Mutations in a nanobody designed against a Deinococcus AIG2-like domain protein

The target is a gamma-glutamylcyclotransferase AIG2-like domain-containing protein from Deinococcus.

Target sequence: MMDLPAYVFVYGTLKPGYRNYPVALKAGPHDVVGRATLKGFTMFGLSPEFYPGITEGDGVIEGVVLKYHDMDTALPILDELEELHLDPPGYRRDVLTVHLEDGSLLDCIVYIYIRQSRLQQAGIYSIPTGVWQED

Starting nanobody, numbered sequentially: QVKLQESGGGLVQPGESLTLSCAVSVRGSSIFLMGWYRQAPGKQREMVASIFRGGTTNYLDSVKGRFTVSRDNTKNTVKLQMNSLKPEDTAIYYCNADIKEGHIFTEYWGQGTQVTVSS

Structure prediction before any mutation:
């Protein structure tokens, strides 16, 4: 019951106002806690897929924390979106500490990119700001 | 081209049952979410039931225990078993599907099928 936090840190297309936020809504009711940062990761984008990934590194990732009212229901849906079930998997799930804007720390579910076969292909571009934008 | 074909609507008496069915013409098992919405005259369209590829279901509160959604991922069909129908269930019922390609989701709708529960 308390194995995973009710919080998820989203940094890409699932951010409120971004193209896949409707999927986050369909995964279940949640609160938008606010903006946060994750340290120790580097962001990149995938072309022509047009979504980001993060891997361990020296950077800072900007994102938003969502608090799901029922994470047990939401989690399988978020995992499916992030393709944890595929071979090779798209992302792994981890629990990491993020920094909220008020300086407080929060343990959040974070999806970390792991599809190594894709990373060996063209169309990987660095996002040194750590901020995904779709304009 | 993705097409949604609905069947099973009709006119029934209160307390009776209907089964709605929808077939989604798409290649492969790329359908992330399937479900049913309804719209009564003068009201907004509302979600009735949905089922994700992995089997997680959601229901409108007023239909819980009476309606059951199921899907066949091999045939890309979704069904809605509607038991203990009430006059307030009268509406046009629409099949809905979200098709996922990578991280791109596209939503498709059926034409709708009328369900009428006589008073």
């Amino acid at each position: 019951m308390m194995d995973l936090p009710a919080y998820v840190f989203v940094y890409g297309t699932l951010k409120p106002g971004y193209r896949n936020y409707p999927v986050a809504l369909k995964a279940g009711p949640h609160d938008v806690v606010g903006r946060a940062t994750l340290k120790g990761f580097t962001m990149f984008g995938l072309s022509p897929e047009f979504y980001p990934g993060i891997t361990e590194g020296d950077g800072v990732i900007e994102g938003v924390v969502l608090k799901y009212h029922d994470m047990d229901t939401a989690l399988p849906i978020l995992d499916e979106l992030e393709e944890l079930h595929l071979d090779p998997p798209g992302y792994r799930r981890d629990v990491l500490t993020v920094h909220l804007e008020d300086g407080s720390l929060l343990d959040c579910i974070v999806y970390i990119y792991i599809r190594q076969s894709r990373l060996q292909q063209a169309g990987i571009y660095s996002i040194p700001t750590g901020v995904w934008q779709e304009d | 081209q993705v097409k949604l074909q609905e069947s099973g609507g009709g006119l029934v008496q209160p307390g009776e049952s209907l089964t709605l069915s929808c077939a989604v013409s798409v290649r492969g098992s790329s359908i992330f979410l399937m479900g049913w919405y309804r719209q009564a005259p003068g009201k907004q369209r509302e979600m009735v039931a949905s089922i994700f590829r992995g089997g997680t279901t959601n229901y409108l509160d007023s239909v819980k225990g009476r309606f059951t959604v199921s899907r066949d991922n091999t045939k890309n069909t979704v069904k809605l078993q509607m038991n203990s129908l009430k006059p307030e269930d009268t509406a046009i019922y629409y099949c809905n599907a979200d098709i996922k390609e990578g991280h791109i989701f596209t939503e498709y709708w059926g034409q709708g099928t009328q369900v009428t529960v006589s008073s």

All structures and outcomes here are computed rather than measured, and real binding may differ.

The first step is K100H in the binder's CDR3. The starting design has no reliable pose, so Lys100 has no assignable partner. Predicted affinity decreases. The histidine variant is equally unsettled, leaving no structural explanation.

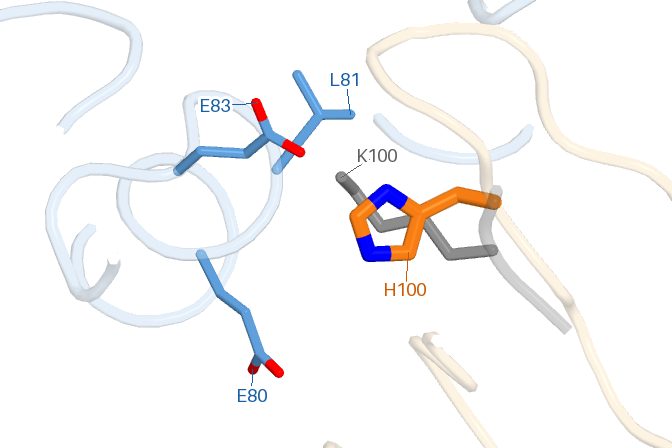
K100H near target Glu80, Leu81 and Glu83, with the old side chain gray, the new one orange and target residues blue. Throughout, dashed lines are the polar contacts of just the one model drawn; the text follows the consensus of the predictions, so the two can differ.

H103V/E107Y replaces two polar CDR3 residues, neither with known contacts. The pair is computed to be unfavorable. Docking stays uncertain, and the two effects cannot be separated.

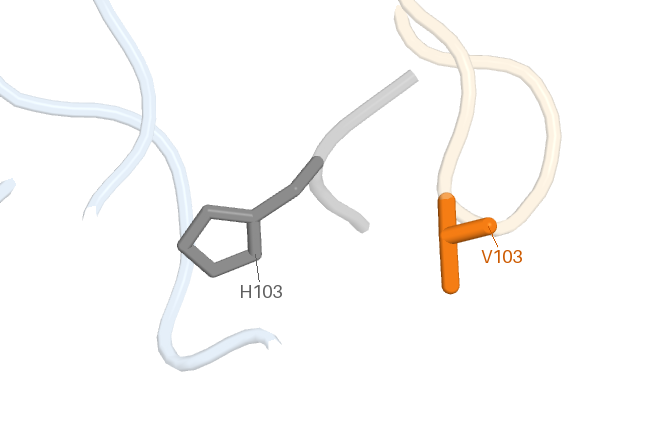
H103V, with the old binder laid onto the new pose and no target residue close enough to draw.

Next, H103V is made alone, with His103 still unplaced. It is predicted to weaken binding, again without a clear pose. The valine is thus a liability even without E107Y.

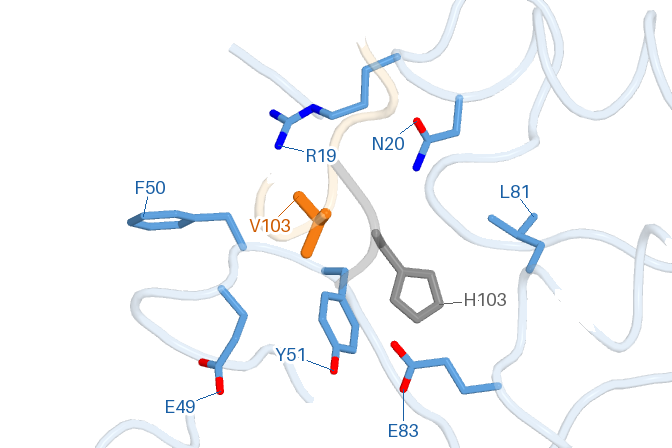
H103V near target Arg19, Asn20, Tyr51, Leu81 and Glu83.

I104R puts a positive charge in place of a hydrophobic CDR3 residue whose partners are unknown. This is predicted to be damaging, and the complex is too uncertain to show why.

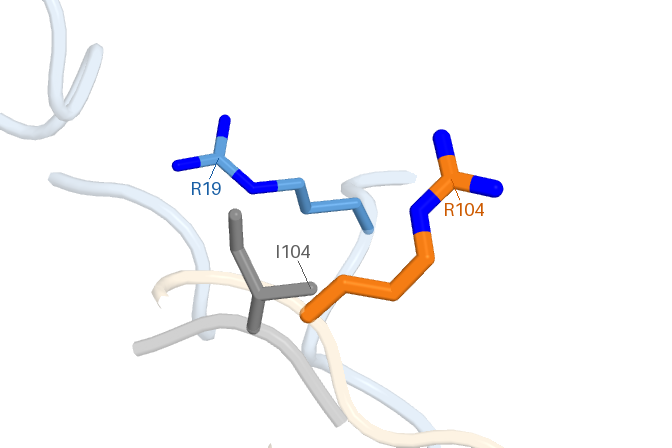
I104R near target Arg19.

K100P/H103K returns to two CDR3 positions that lack defined contacts. Predicted affinity falls, and the starting design remains the incumbent. Proline may restrict the loop, but no dependable pose supports that reading.

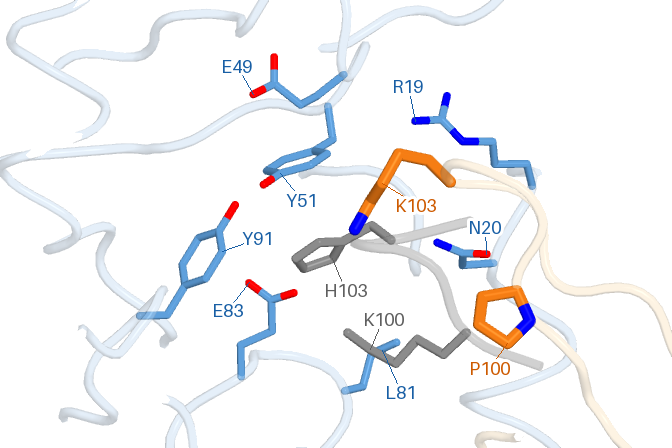
K100P/H103K near target Asn20, Tyr51, Leu81, Glu83 and Tyr91.

R53S shortens a CDR2 residue with no established partner. The mutation is predicted to be advantageous and is carried forward. A defined interface now appears, with Ser53 hydrogen-bonded to Glu80 on a target helix. Although arginine could in principle pair with glutamate, its length may have prevented the close approach that serine allows.

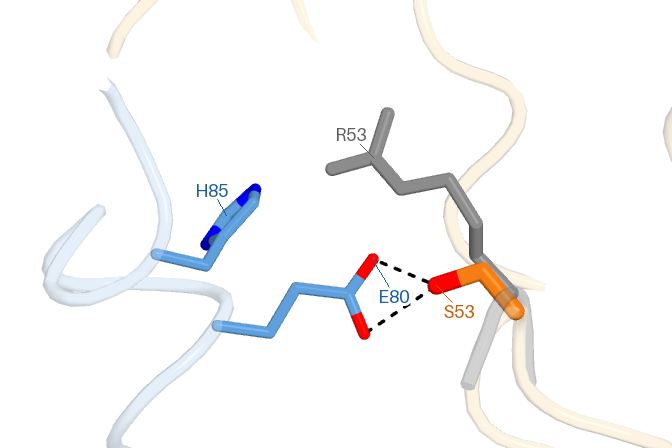
R53S near target Glu80 and His85.

K100R/H103Y/F105W enlarges three CDR3 residues. In the incumbent, Lys100 lies against target Leu81 and forms a salt bridge with Glu83. His103 rests on target Tyr51 and Tyr91 and hydrogen-bonds to Glu82, to the Leu81 backbone and, through its own backbone, to Asn20. Phe105 contacts target Asn20, Val23 and Leu81. The combination is predicted to weaken binding greatly. The pose becomes unreliable, perhaps through crowding, though no single mutation can be blamed.

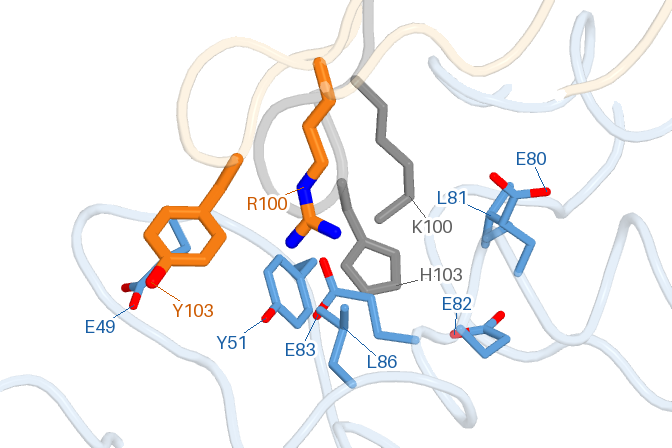
K100R/H103Y, with the variant laid onto the earlier pose, near target Tyr51, Leu81, Glu82 and Glu83.

F32Y/H103T alters that same histidine together with CDR1 Phe32, which sits against target Val23, Ile77, Glu80 and Leu81. Predicted affinity decreases sharply, and docking is no longer defined. The tyrosine hydroxyl may fit poorly in this largely hydrophobic patch, or threonine may be too short to replace the histidine's contacts.

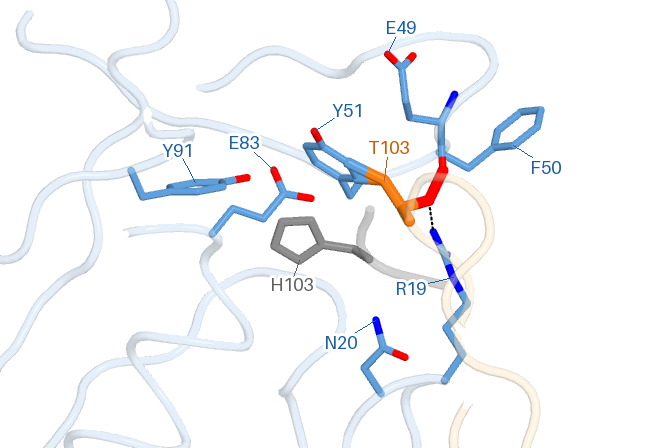
H103T near target Asn20, Tyr51, Glu83 and Tyr91.

L33W/T56R/K100L spans all three binder loops. Leu33 contacts target Lys26, Thr56 grazes target Thr73 and Ile77, and Lys100 supplies the salt bridge to Glu83. The set is computed to be highly unfavorable, with no trustworthy pose. Leucine cannot keep the salt bridge, but the added bulk at 33 and 56 could also be responsible.

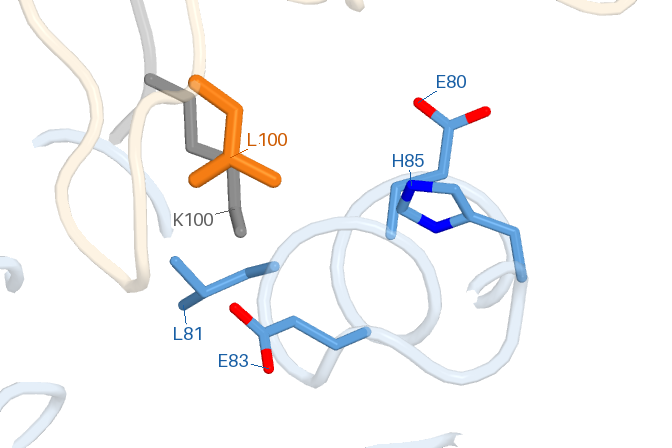
K100L near target Glu80, Leu81, Glu83 and His85.

D98G removes the CDR3 carboxylate that pairs with target Lys26. It is predicted to be damaging, and the binder's placement becomes uncertain. The lost salt bridge is the likely cause, possibly compounded by glycine's flexibility.

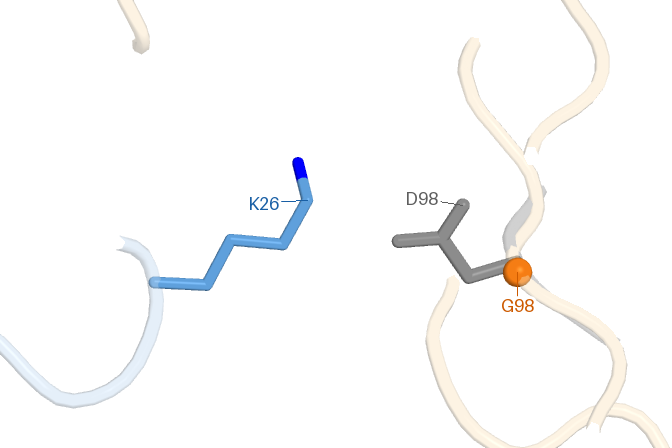
D98G near target Lys26.

In S30R/F32V/S53G, Ser30 has no persistent target contact, whereas Phe32 covers the hydrophobic patch and Ser53 bonds to target Glu80. A large decrease in affinity is predicted. No clear pose survives, plausibly because both an aromatic ring and a hydroxyl are lost, although the arginine may contribute.

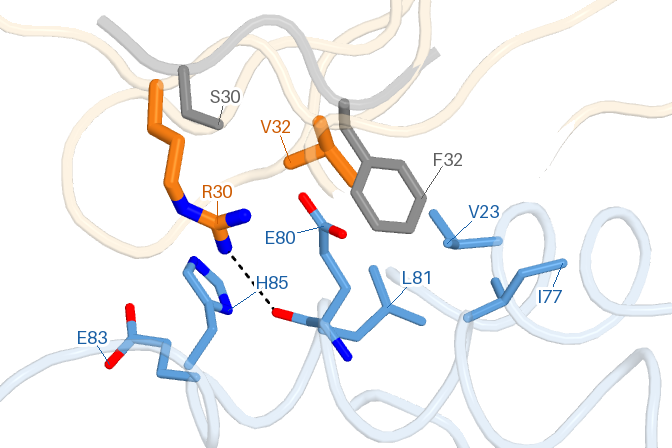
S30R/F32V near target Val23, Ile77, Glu80, Leu81 and Glu83.

I99L/K100R/H103Y changes Ile99, which makes no steady contact, along with the salt-bridging Lys100 and the His103 lying on target Tyr51 and Tyr91. It is predicted to strengthen binding and becomes the incumbent. Arg100 keeps the bridge to target Glu83 and adds hydrogen bonds to the backbone of Glu80 and Leu81. Tyr103 retains the backbone bond to target Asn20, lies against Tyr51, Leu81 and Glu83, and hydrogen-bonds to Glu83. Leu99 still has no regular partner. Elsewhere, binder Ser53 gains a backbone bond to Glu80, while Phe32 loses contact with Ile77 and Phe105 with Leu81.

Arginine's multiple donors and tyrosine's hydroxyl probably suit this acidic stretch, but no mutation is isolated. Because both also appeared in K100R/H103Y/F105W, that earlier loss suggests that Trp105 fits badly or that the pair needs Leu99.

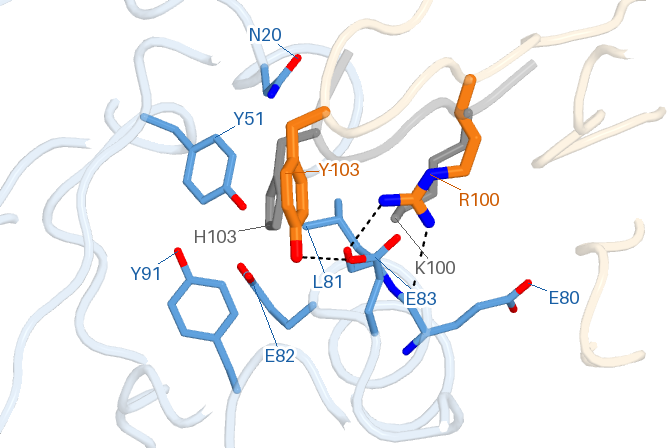
K100R/H103Y near target Asn20, Tyr51, Glu80, Leu81, Glu82, Glu83 and Tyr91.

N58V replaces a CDR2 residue that only brushes target Thr73. Predicted affinity increases, and the mutation is retained. Val58 lightly touches target Thr73 and Ile77, while the backbone bond from binder Ser53 to Glu80 disappears. A nonpolar side chain may suit this helix face, but such light contacts do not fully explain the gain.

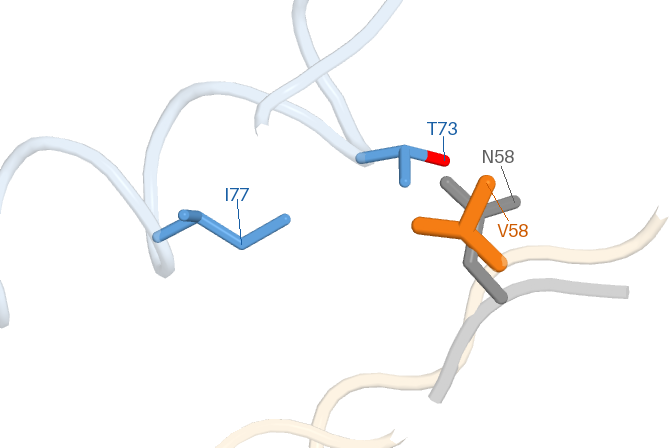
N58V near target Thr73 and Ile77.

F32D substitutes a carboxylate for the ring that now contacts target Val23, Glu80 and Leu81. It is predicted to be severely damaging, and the pose is lost. Aspartate probably forfeits hydrophobic packing while bringing a repulsive charge next to Glu80.

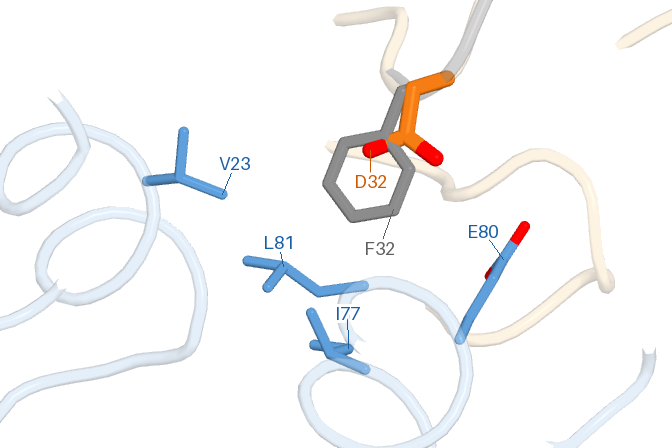
F32D, with the variant laid onto the earlier pose, near target Val23, Ile77, Glu80 and Leu81.

L33W/S53N/F105M affects the binder's contacts with target Lys26, Glu80, and Asn20 and Val23, respectively. Predicted affinity drops steeply, and the complex is no longer well defined. Both variants containing Trp33 fare very poorly, which suggests limited room there, but each carries other plausible causes.

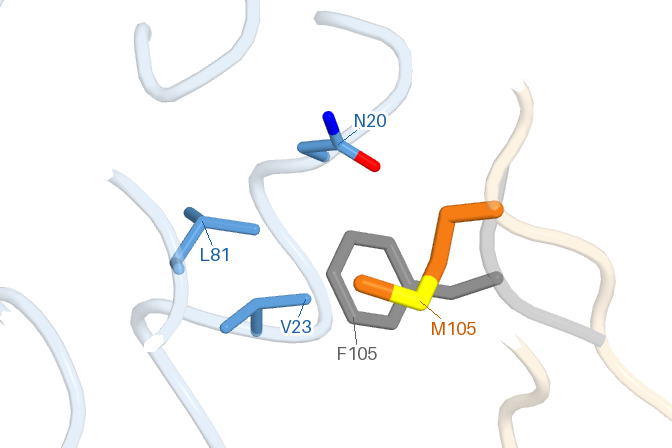
F105M near target Asn20, Val23 and Leu81.

S30P/L33V changes CDR1 at Ser30, which has no lasting target contact, and Leu33, which leans on target Lys26. The pair is computed to be favorable and joins the incumbent. Pro30 makes no steady contact either, and Val33 only skims Lys26, which gains a hydrogen bond from binder Asn96. The smaller valine may let the lysine reach this polar partner, or proline may stiffen the loop.

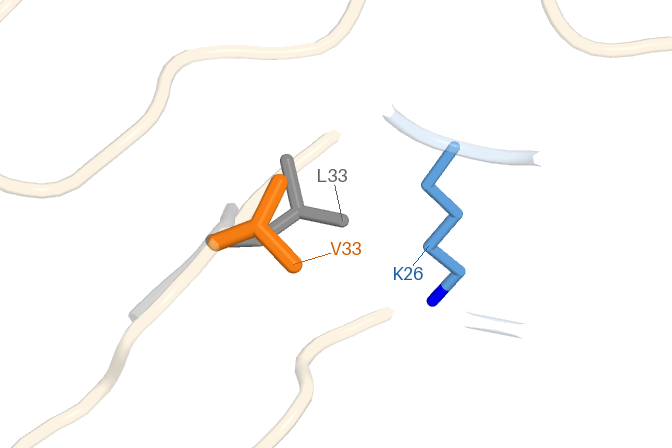
L33V near target Lys26.

R100S truncates the arginine that bridges to target Glu83 and bonds to the Glu80 and Leu81 backbone. The mutation is predicted to weaken binding substantially. Ser100 holds no steady contact. Binder Tyr103 also loses its contacts with Glu83 and its bond to the Glu82 backbone, while gaining another bond to Glu82, and Phe105 regains Leu81. Arginine therefore seems both to grip the target and to help position the rest of CDR3.

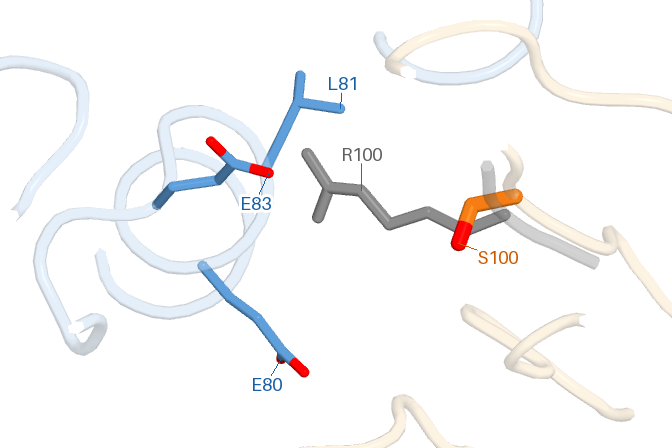
R100S near target Glu80, Leu81 and Glu83.

The best design carries S30P/L33V/R53S/N58V/I99L/K100R/H103Y. It has a confidently modelled interface and is predicted to bind far more strongly than the start.

Final sequence: QVKLQESGGGLVQPGESLTLSCAVSVRGSPIFVMGWYRQAPGKQREMVASIFSGGTTVYLDSVKGRFTVSRDNTKNTVKLQMNSLKPEDTAIYYCNADLREGYIFTEYWGQGTQVTVSS

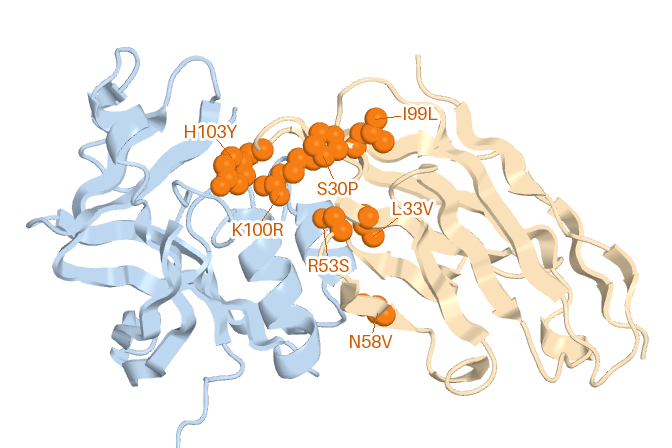
The final complex, with the target pale blue, the binder pale orange and side chains that differ from the start as orange spheres.

The predictions favor a binder that meets the target's Glu80 to Glu83 stretch with hydrogen-bond donors. This means a small serine at 53, supported by the Gly54 backbone, a long cationic arginine at 100, and a tyrosine at 103 that also reaches target Tyr51 and Tyr91. Target Lys26 is best served by acidic and polar partners, here binder Asp98, Glu107 and Asn96, with a compact residue at 33. The hydrophobic surface of target Val23, Ile77 and Leu81 takes binder Phe32, Phe52 and Phe105, with Thr56 and Val58 at its edge.

Single mutations argue against an acid at 32, arginine at 53, glycine at 98 and serine at 100, and, in the starting background, against histidine at 100, valine at 103 and arginine at 104. Tryptophan at 33 or 105 also looks unfavorable, although that evidence comes only from combined mutations.